# Minibinder substitutions against a Bacteroidota GH3 protein

The target was the GH3 auxin-responsive promoter protein from Bacteroidota, or possibly one domain of it.

Target sequence: MLLLLDSGIFYEFIEAAHFFDENPTRLTIGDVKVGVNYVMIVSTNAGLWGYNVGDTIQFTSTNPYRVIVSGRIKHFISAFGEHVIGKEVEQAMKEAIQKHGFSISEFTVAPQTNPEEGLPYHEWFIEFEREPDSLEKIAKTIDTAMQQQNSYYFDLIEGKILQPLHIKQLKKGSFTEHMKSQGKLGGQNKLPRLSNDRKIAEKLLSLQD

Starting binder: GREEFLRMLEEVEEAFEEFLYALRNDRDNAEEAFFRLFPKMRAMVREFREDEEDFEEIRREFIALYRKVNEAYLLFFN

Predicted structure:
């Protein structure tokens, strides 16, 4: 999408990784970088000041300025304020597939904030097409990639508030069966990559035994 | 040190009570109260990361408090 700069709209940008800092740096259009996630704040010259748009965006070019929507500030995993967005989990999965040579049908991520034992963690529910040699090795690769992309997630892991992510391997067909049970099979209905609660996670778990 | 973690925990607890009060009595101010609460929680996470001593009891209390904050947040924004 081409960003219009001469329509009486004033744009400010906050890096998504720093949005909830006490005094986050507000950037102008001249300061933005390709590949970085931002919260866009919109104002008009009619005397109204806009609030954030609710989406995160990423620049795909700066001459001309082109953006894509990369997520929503309210639709992310934020059980402990990490603000993990869809693009981050997609990139982490892509890196793990490239390194370890497995393949997947679908995945979704939800927090486990009150496990029976140990620290809280992000739970990755994965349906494989071709299984990896080791779930532990791909979990480590994915978790490292998440820490590199998301400074809040890194802080929580290093501060021992979260433990590294866990992978829950799902039986083949689990996502299709879940969509069928919701009456959403067919059309353009897709499961979210991220959930702030465990509603989808618990339904997927119920299909395993 | 330990005294600093306890002071930070008390500040987080106070800010959380302000957030709960706003949720019950003035939802228009609840978002602002959350934005005052969250930086204090993040500062404490960073202190746990940077401090080499392990104050596990305090960390456990903080995790329990963070869980309560998350539950309140989800109720507010759902």
């Amino acid at each position: 999408m081409l960003l219009l700069l001469d329509s009486g709209i004033f744009y400010e940008f906050i890096e998504a990784a720093h949005f909830f800092d006490e005094n986050p740096t507000r950037l102008t259009i001249g300061d933005v970088k390709v590949g970085v996630n931002y919260v866009m704040i919109v104002s008009t010259n009619a005397g109204l000041w806009g609030y954030n748009v609710g989406d995160t965006i990423q620049f795909t070019s700066t001459n001309p300025y082109r953006v894509i929507v990369s997520g929503r500030i309210k639709h992310f995993i934020s059980a402990f304020g990490e603000h993990v967005i869809g693009k981050e989990v997609e990139q982490a999965m892509k890196e793990a597939i490239q390194k370890h040579g497995f393949s997947i049908s679908e995945f979704t991520v939800a927090p486990q904030t009150n496990p029976e034992e140990g620290l809280p963690y992000h739970e990755w529910f994965i349906e494989f097409e071709r299984e990896p040699d080791s779930l532990e090795k791909i979990a480590k690769t994915i978790d490292t990639a998440m820490q590199q992309q998301n400074s809040y997630y890194f802080d929580l892991i290093e501060g021992k508030i979260l433990q590294p992510l866990h992978i829950k391997q799902l039986k083949k067909g689990s996502f299709t069966e879940h969509m069928k049970s919701q009456g959403k099979l067919g059309g353009q209905n897709k499961l979210p990559r991220l959930s702030n609660d465990r509603k989808i996670a618990e339904k997927l778990l119920s299909l395993q035994d | 040190g330990r005294e600093e973690f306890l002071r930070m925990l008390e500040e987080v607890e106070e800010a959380f009570e302000e957030f709960l009060y706003a949720l019950r009595n003035d939802r228009d101010n609840a978002e602002e109260a959350f934005f005052r609460l969250f930086p204090k929680m993040r500062a404490m996470v960073r202190e746990f990361r940077e401090d080499e001593e392990d104050f596990e009891e305090i960390r456990r209390e903080f995790i329990a408090l963070y869980r309560k904050v998350n539950e309140a947040y989800l109720l507010f924004f759902n």

All structures and binding effects here were computed, not measured, so however plausible they look, they remain predictions.

## Helices 2 and 3 along the target's Tyr152–Ile161 stretch

The F35R/R42H variant was built from the starting design and was predicted to be the stronger binder. On binder helix 2, Phe35 had rested on the target's Phe20, whereas Arg35 hydrogen-bonded to the backbone of Phe19. His42 kept the old arginine's contact with target Tyr152 and replaced its salt bridge to Asp155 with packing and a hydrogen bond. A compact ring may suit that spot, though either substitution could have supplied the gain. This became the incumbent, the best design so far.

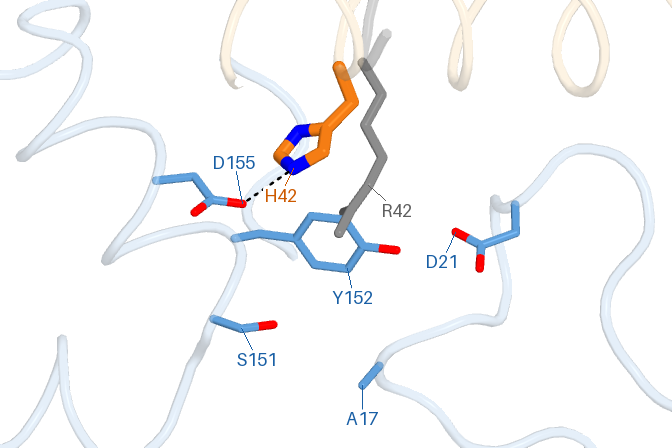
R42H near target Tyr152 and Asp155, with the old side chain in gray, the new one in orange and target residues in blue. Each close-up shows one of several predicted models, with close polar atoms joined by dashes; the text follows the consensus of the predictions, so the two can differ.

As for R59K, the binder ended up with worse predicted binding, and the incumbent stayed. Arg59, on helix 3, had lain against target Lys160 and Ile161. Lysine kept Ile161 and hydrogen-bonded to the Gly159 backbone, but lost Lys160. Since the charge was unchanged, arginine's reach and broad, flat tip probably mattered.

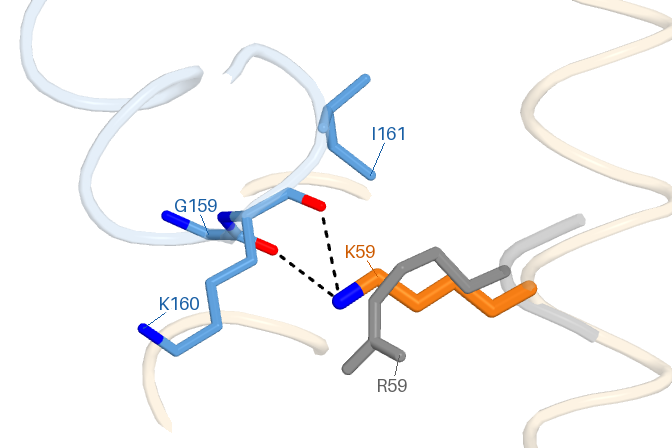
R59K beside target Gly159, Lys160 and Ile161.

P39G/Y66W destabilized the modelled complex and was dropped. The binder's Pro39 had touched target Asp21 and Glu22, while Gly39 held no steady contact. Tyr66 had packed against target Phe80 and bonded to its backbone, but Trp66 met Ile9 and Phe10 instead, because the binder had docked differently. Lost packing or added bulk could have prompted that move.

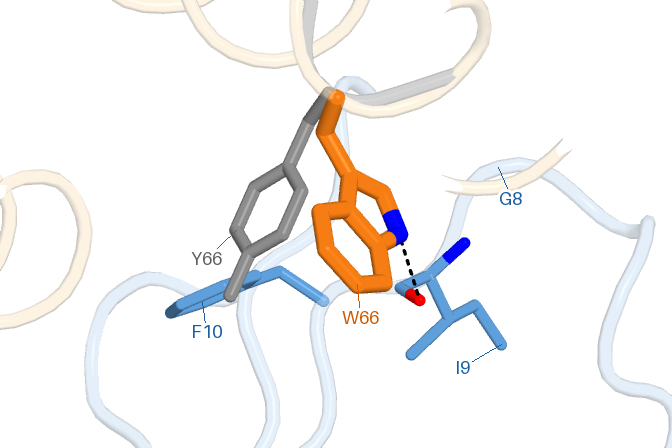
Y66W near target Gly8, Ile9 and Phe10, with the old binder laid onto the new pose.

The F62D/L74I variant was predicted to be a far weaker binder than the incumbent and was discarded. On helix 3, Phe62 had covered target Ile161 and Leu74 had touched Asn196. The variant could not be placed reliably, so its contacts were unknown. Putting a carboxylate against a hydrophobic side chain seemed the likelier problem, though the two substitutions were not separated.

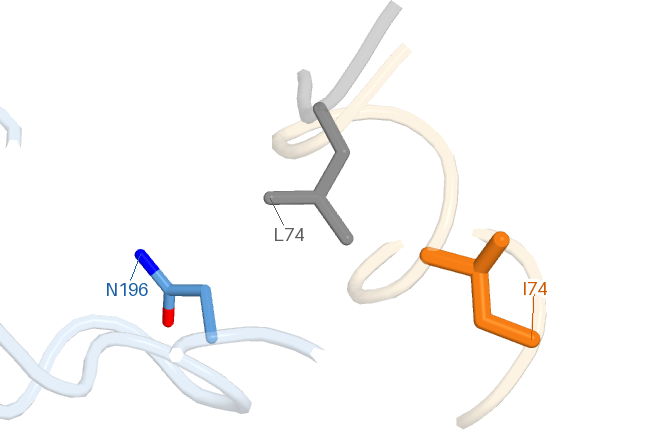
L74I near target Asn196, with the variant laid onto the earlier pose.

With R49M/Y73F, predicted binding ended up much worse, so neither was kept. The binder's Arg49 had formed a salt bridge with target Asp155 and lain against Phe154, Glu158 and Gly159, while Tyr73 had touched Phe20 and Phe76. No trustworthy pose emerged. Removing a positive charge beside acidic residues was a plausible cause, but the missing tyrosine hydroxyl could also have contributed.

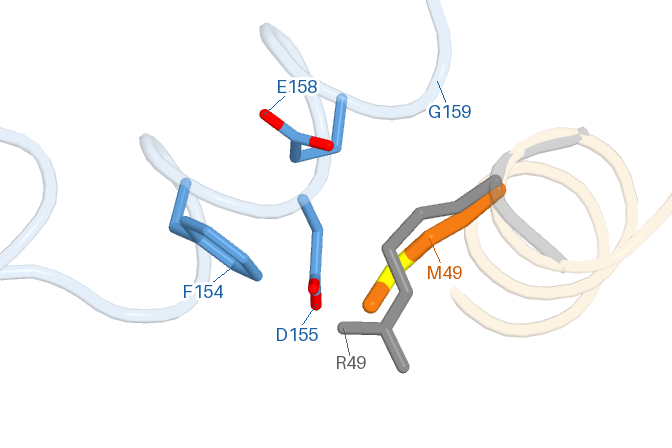
R49M near target Phe154, Asp155, Glu158 and Gly159, with the variant laid onto the earlier pose.

R46N/F48L strongly destabilized the predicted complex and was also rejected. On helix 2, Arg46 had paired with target Asp155, and Phe48 had packed against Gly159 and Ile161. The docking was too uncertain to interpret, but asparagine cannot form a salt bridge and leucine offers less surface, so both may have cost something.

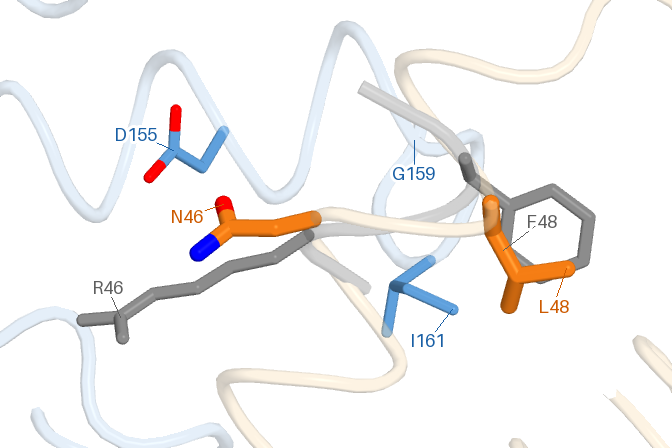
R46N/F48L near target Asp155, Gly159 and Ile161.

## Helix 3 on the target's loops, and the flanking helix 2 positions

The R49K/N70H variant, built from the incumbent, came out as the stronger binder in the prediction and replaced it. Lys49 retained the salt bridge to target Asp155 and the contact with Glu158, while giving up Phe154 and Gly159. The binder's Asn70 had touched only Ala79, whereas His70 also reached Asn196 and hydrogen-bonded to its backbone. I would guess that histidine's ring, bridging two target loops, brought the benefit, but it was not tested alone.

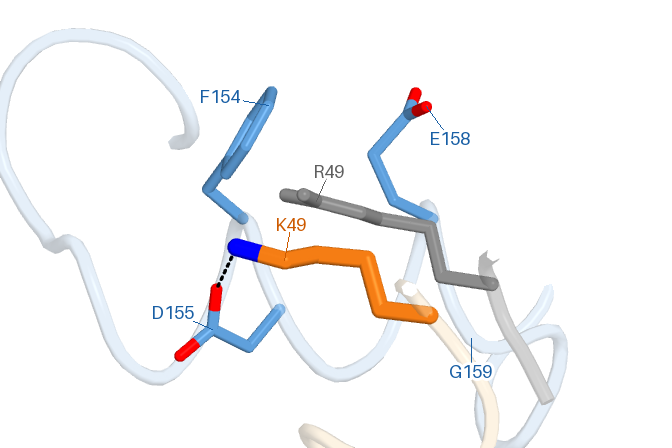
R49K beside target Phe154, Asp155, Glu158 and Gly159.

As for F34L/R67Q, the binder was expected to bind about as well as before, and the incumbent stood. Leu34 picked up target Phe20, where Phe34 had made no steady contact. Gln67 preserved Arg67's packing on target Thr113 and the hydrogen bond to its backbone, but lost Asn114. Either both substitutions were tolerated or their effects cancelled.

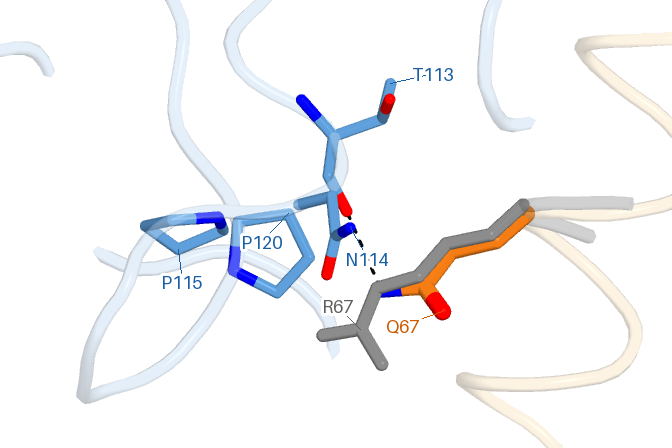
R67Q beside target Thr113, Asn114, Pro115 and Pro120.

Y66M stabilized the computed complex and was carried forward. Methionine still packed against target Phe80 but lacked tyrosine's hydrogen bond to that residue's backbone. The binder's Arg46 also lost its salt bridge to Asp155, so the contacts alone did not explain the gain. A flexible, nonpolar chain may simply have fitted against Phe80 better than a rigid ring.

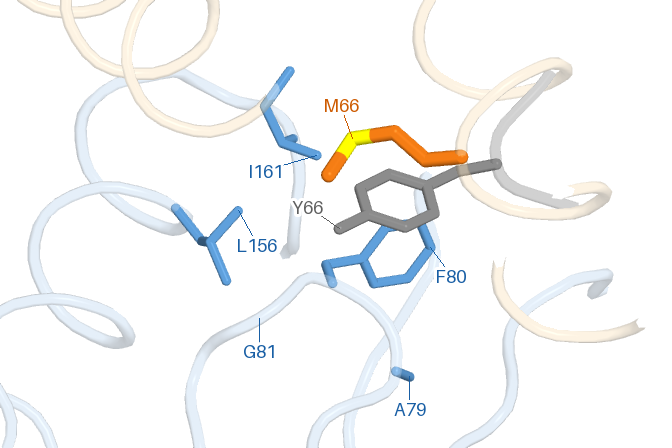
Y66M among target Ala79, Phe80, Gly81, Leu156 and Ile161.

The F62A/R67S variant was modelled as a much weaker binder and was set aside. Ala62 lost the contact with target Ile161, and although the binder's Met66 now touched that residue, this evidently did not compensate. Ser67 kept the backbone hydrogen bond to target Thr113 but no longer packed against it or Asn114. Both substitutions removed side-chain surface, so the blame could not be divided.

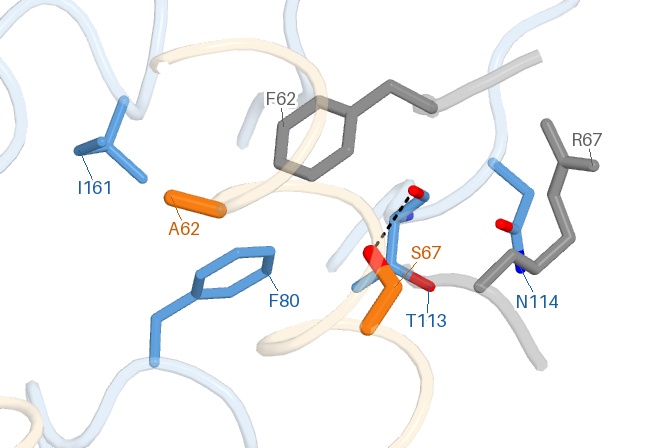
F62A/R67S near target Phe80, Thr113, Asn114 and Ile161.

With R46W alone, the binder ended up far worse in predicted affinity, and Arg46 stayed. That arginine had only grazed target Asp155 in the incumbent, while tryptophan packed against it. An extra contact need not be favorable: the indole may have shielded the carboxylate from water while removing a nearby positive charge.

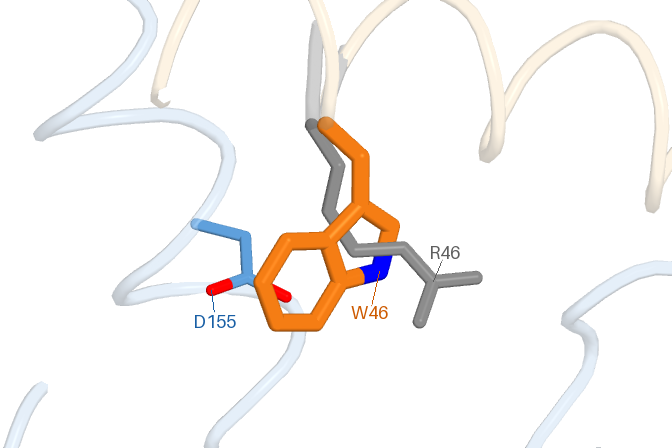
R46W beside target Asp155, with the old binder laid onto the new pose.

M66W/F77M destabilized the modelled complex and was not retained. Like methionine, Trp66 packed against target Phe80, and it added a hydrogen bond to the Ala79 backbone. The binder's Met77 reached target Lys74, where Phe77 had had no steady partner. These gains did not explain the result. Both variants carrying Trp66 had fared worse, hinting at excess bulk, though each had a second substitution.

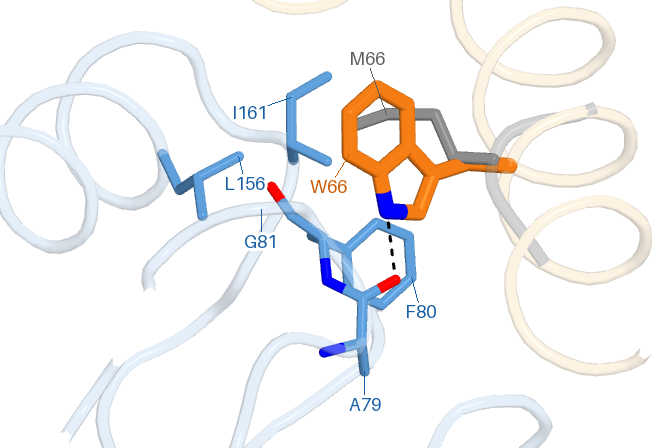
M66W among target Ala79, Phe80, Gly81, Leu156 and Ile161.

The F34L/Y73R variant was predicted to be neither stronger nor weaker, leaving the incumbent in place. This time Leu34, like Phe34, made no lasting contact. The binder's Tyr73 had only brushed target Phe76 and Asn196, while Arg73 hydrogen-bonded to the Ser78 backbone. Such a bond at the rim may have done little more than replace one with water.

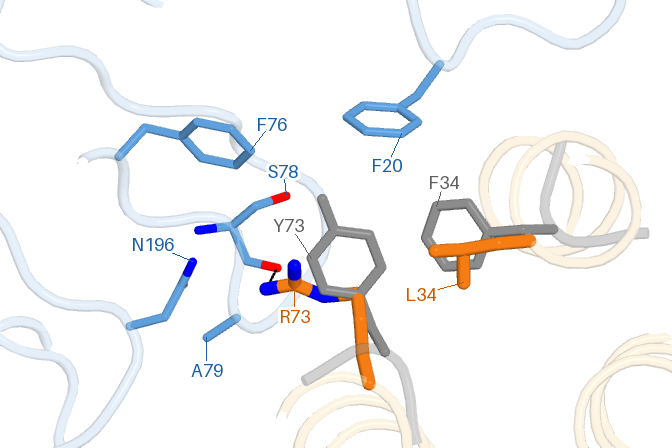
F34L/Y73R near target Phe20, Phe76, Ser78, Ala79 and Asn196.

## The hydrophobic surface at target Phe80, Leu156 and Ile161

As for M66Q, computed binding got worse, and methionine was kept. Glutamine is similar in length and still lay against target Phe80. The likely difference was polarity, since its amide sat on a hydrophobic surface without gaining a hydrogen bond to the target.

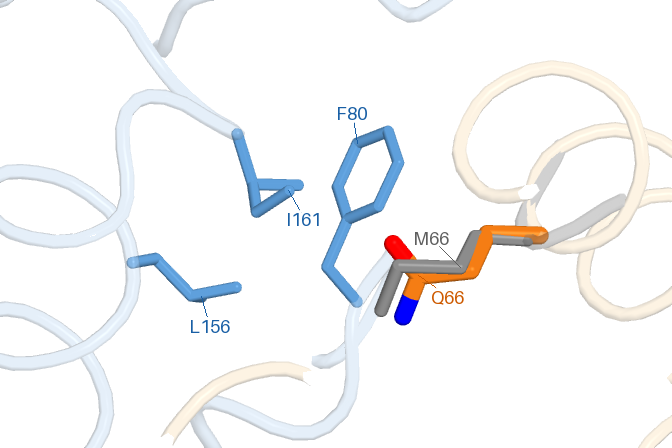
M66Q beside target Phe80, Leu156 and Ile161.

F62I greatly destabilized the predicted complex and was rejected. Isoleucine scarcely reached target Ile161, which phenylalanine had packed against, and the binder's Phe48 lost its contact with Gly159. A restored salt bridge between binder Arg46 and target Asp155 did not rescue it. This single substitution suggested that hydrophobicity was not enough at position 62, and that the ring's size and shape were needed.

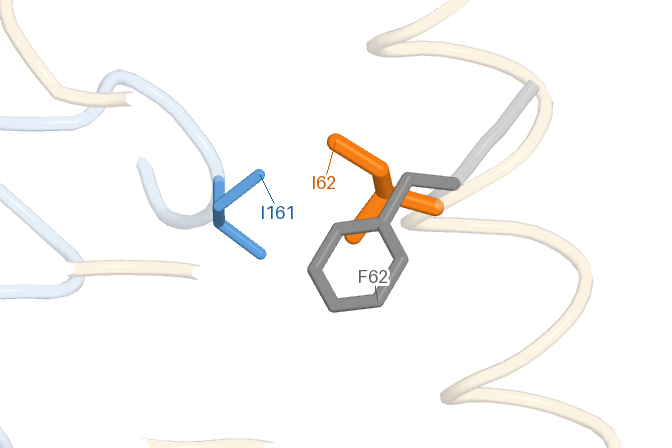
F62I beside target Ile161.

The L23V/H42F variant was built from the incumbent and, as the stronger predicted binder, took its place. Neither leucine nor valine at position 23, on helix 1, contacted the target steadily. Phe42 gave up histidine's hydrogen bond to target Asp155 but packed across Tyr152, Asp155 and Leu156, and the binder's Arg46 gained a salt bridge to Asp21. Better hydrophobic coverage was the likeliest explanation, although an indirect effect of Val23 could not be excluded.

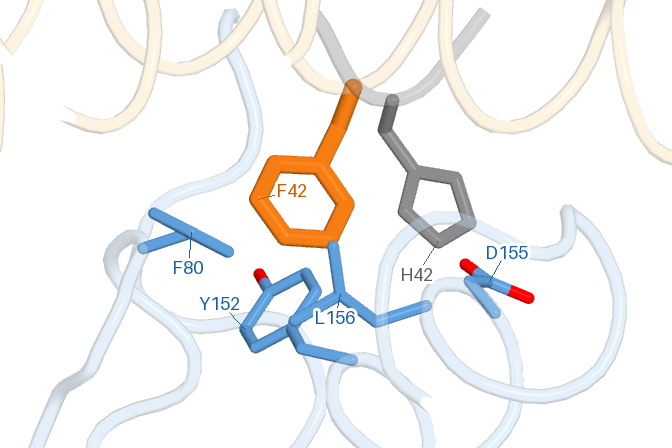
H42F among target Phe80, Tyr152, Asp155 and Leu156.

With F42R/M66K, the binder ended up binding worse in the model, and the incumbent held. Arg42 formed a salt bridge with target Asp155 and hydrogen bonds to Ser151, Tyr152 and the Ala17 backbone, but lost Leu156. Lys66 touched target Phe80 and Ile161 and bonded to the Ala79 backbone. The binder's Arg46 also lost its pairing with Asp21. The new polar contacts probably failed to repay the cost of partly burying charges.

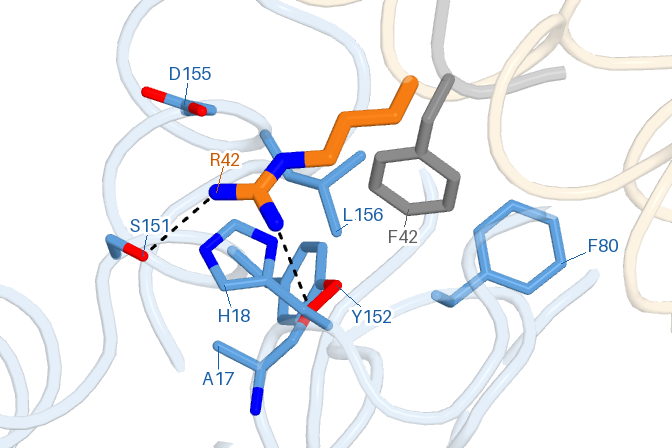
F42R near target Ala17, Phe80, Ser151, Tyr152, Asp155 and Leu156.

## The whole interface

The best design overall was the L23V/H42F variant, which differed from the start by L23V/F35R/R42F/R49K/Y66M/N70H. It was predicted to bind far better than the starting design, with a confidently modelled interface.

Final binder: GREEFLRMLEEVEEAFEEFLYAVRNDRDNAEEAFRRLFPKMFAMVREFKEDEEDFEEIRREFIALMRKVHEAYLLFFN

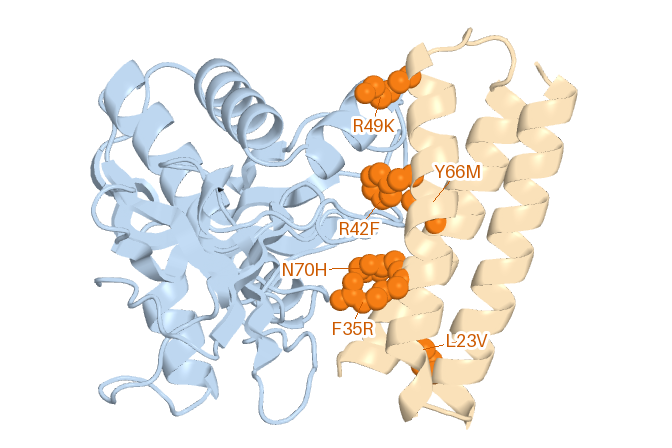
The final complex, with the target in pale blue, the binder in pale orange and the side chains that differ from the start as orange spheres.

The predictions favored a hydrophobic center built from binder helices 2 and 3. The best-supported choices, each tested singly, were Phe62 against target Ile161 and the flexible, nonpolar Met66 against Phe80. Phe42 over target Tyr152 and Leu156 was also favored, though always changed with a partner. The binder's Phe38, Val45, Phe48 and Ile63 completed this surface.

Around that center, the models favored positive side chains facing the target's acids: Arg46 toward Asp21 and Asp155, and lysine or arginine at 49 toward Asp155 and Glu158. Along the target's loops they favored polar residues able to reach the backbone, with Arg59 at Gly159, Arg67 at Thr113 and, less certainly, His70 at Ser78, Ala79 and Asn196. Binder positions 34 and 73 appeared more forgiving.

The predictions argued against shrinking Phe62, putting a polar or very bulky residue at 66, replacing Arg46 with tryptophan, or even swapping Arg59 for lysine. They generally favored well-fitted nonpolar packing in the center over extra hydrogen bonds there.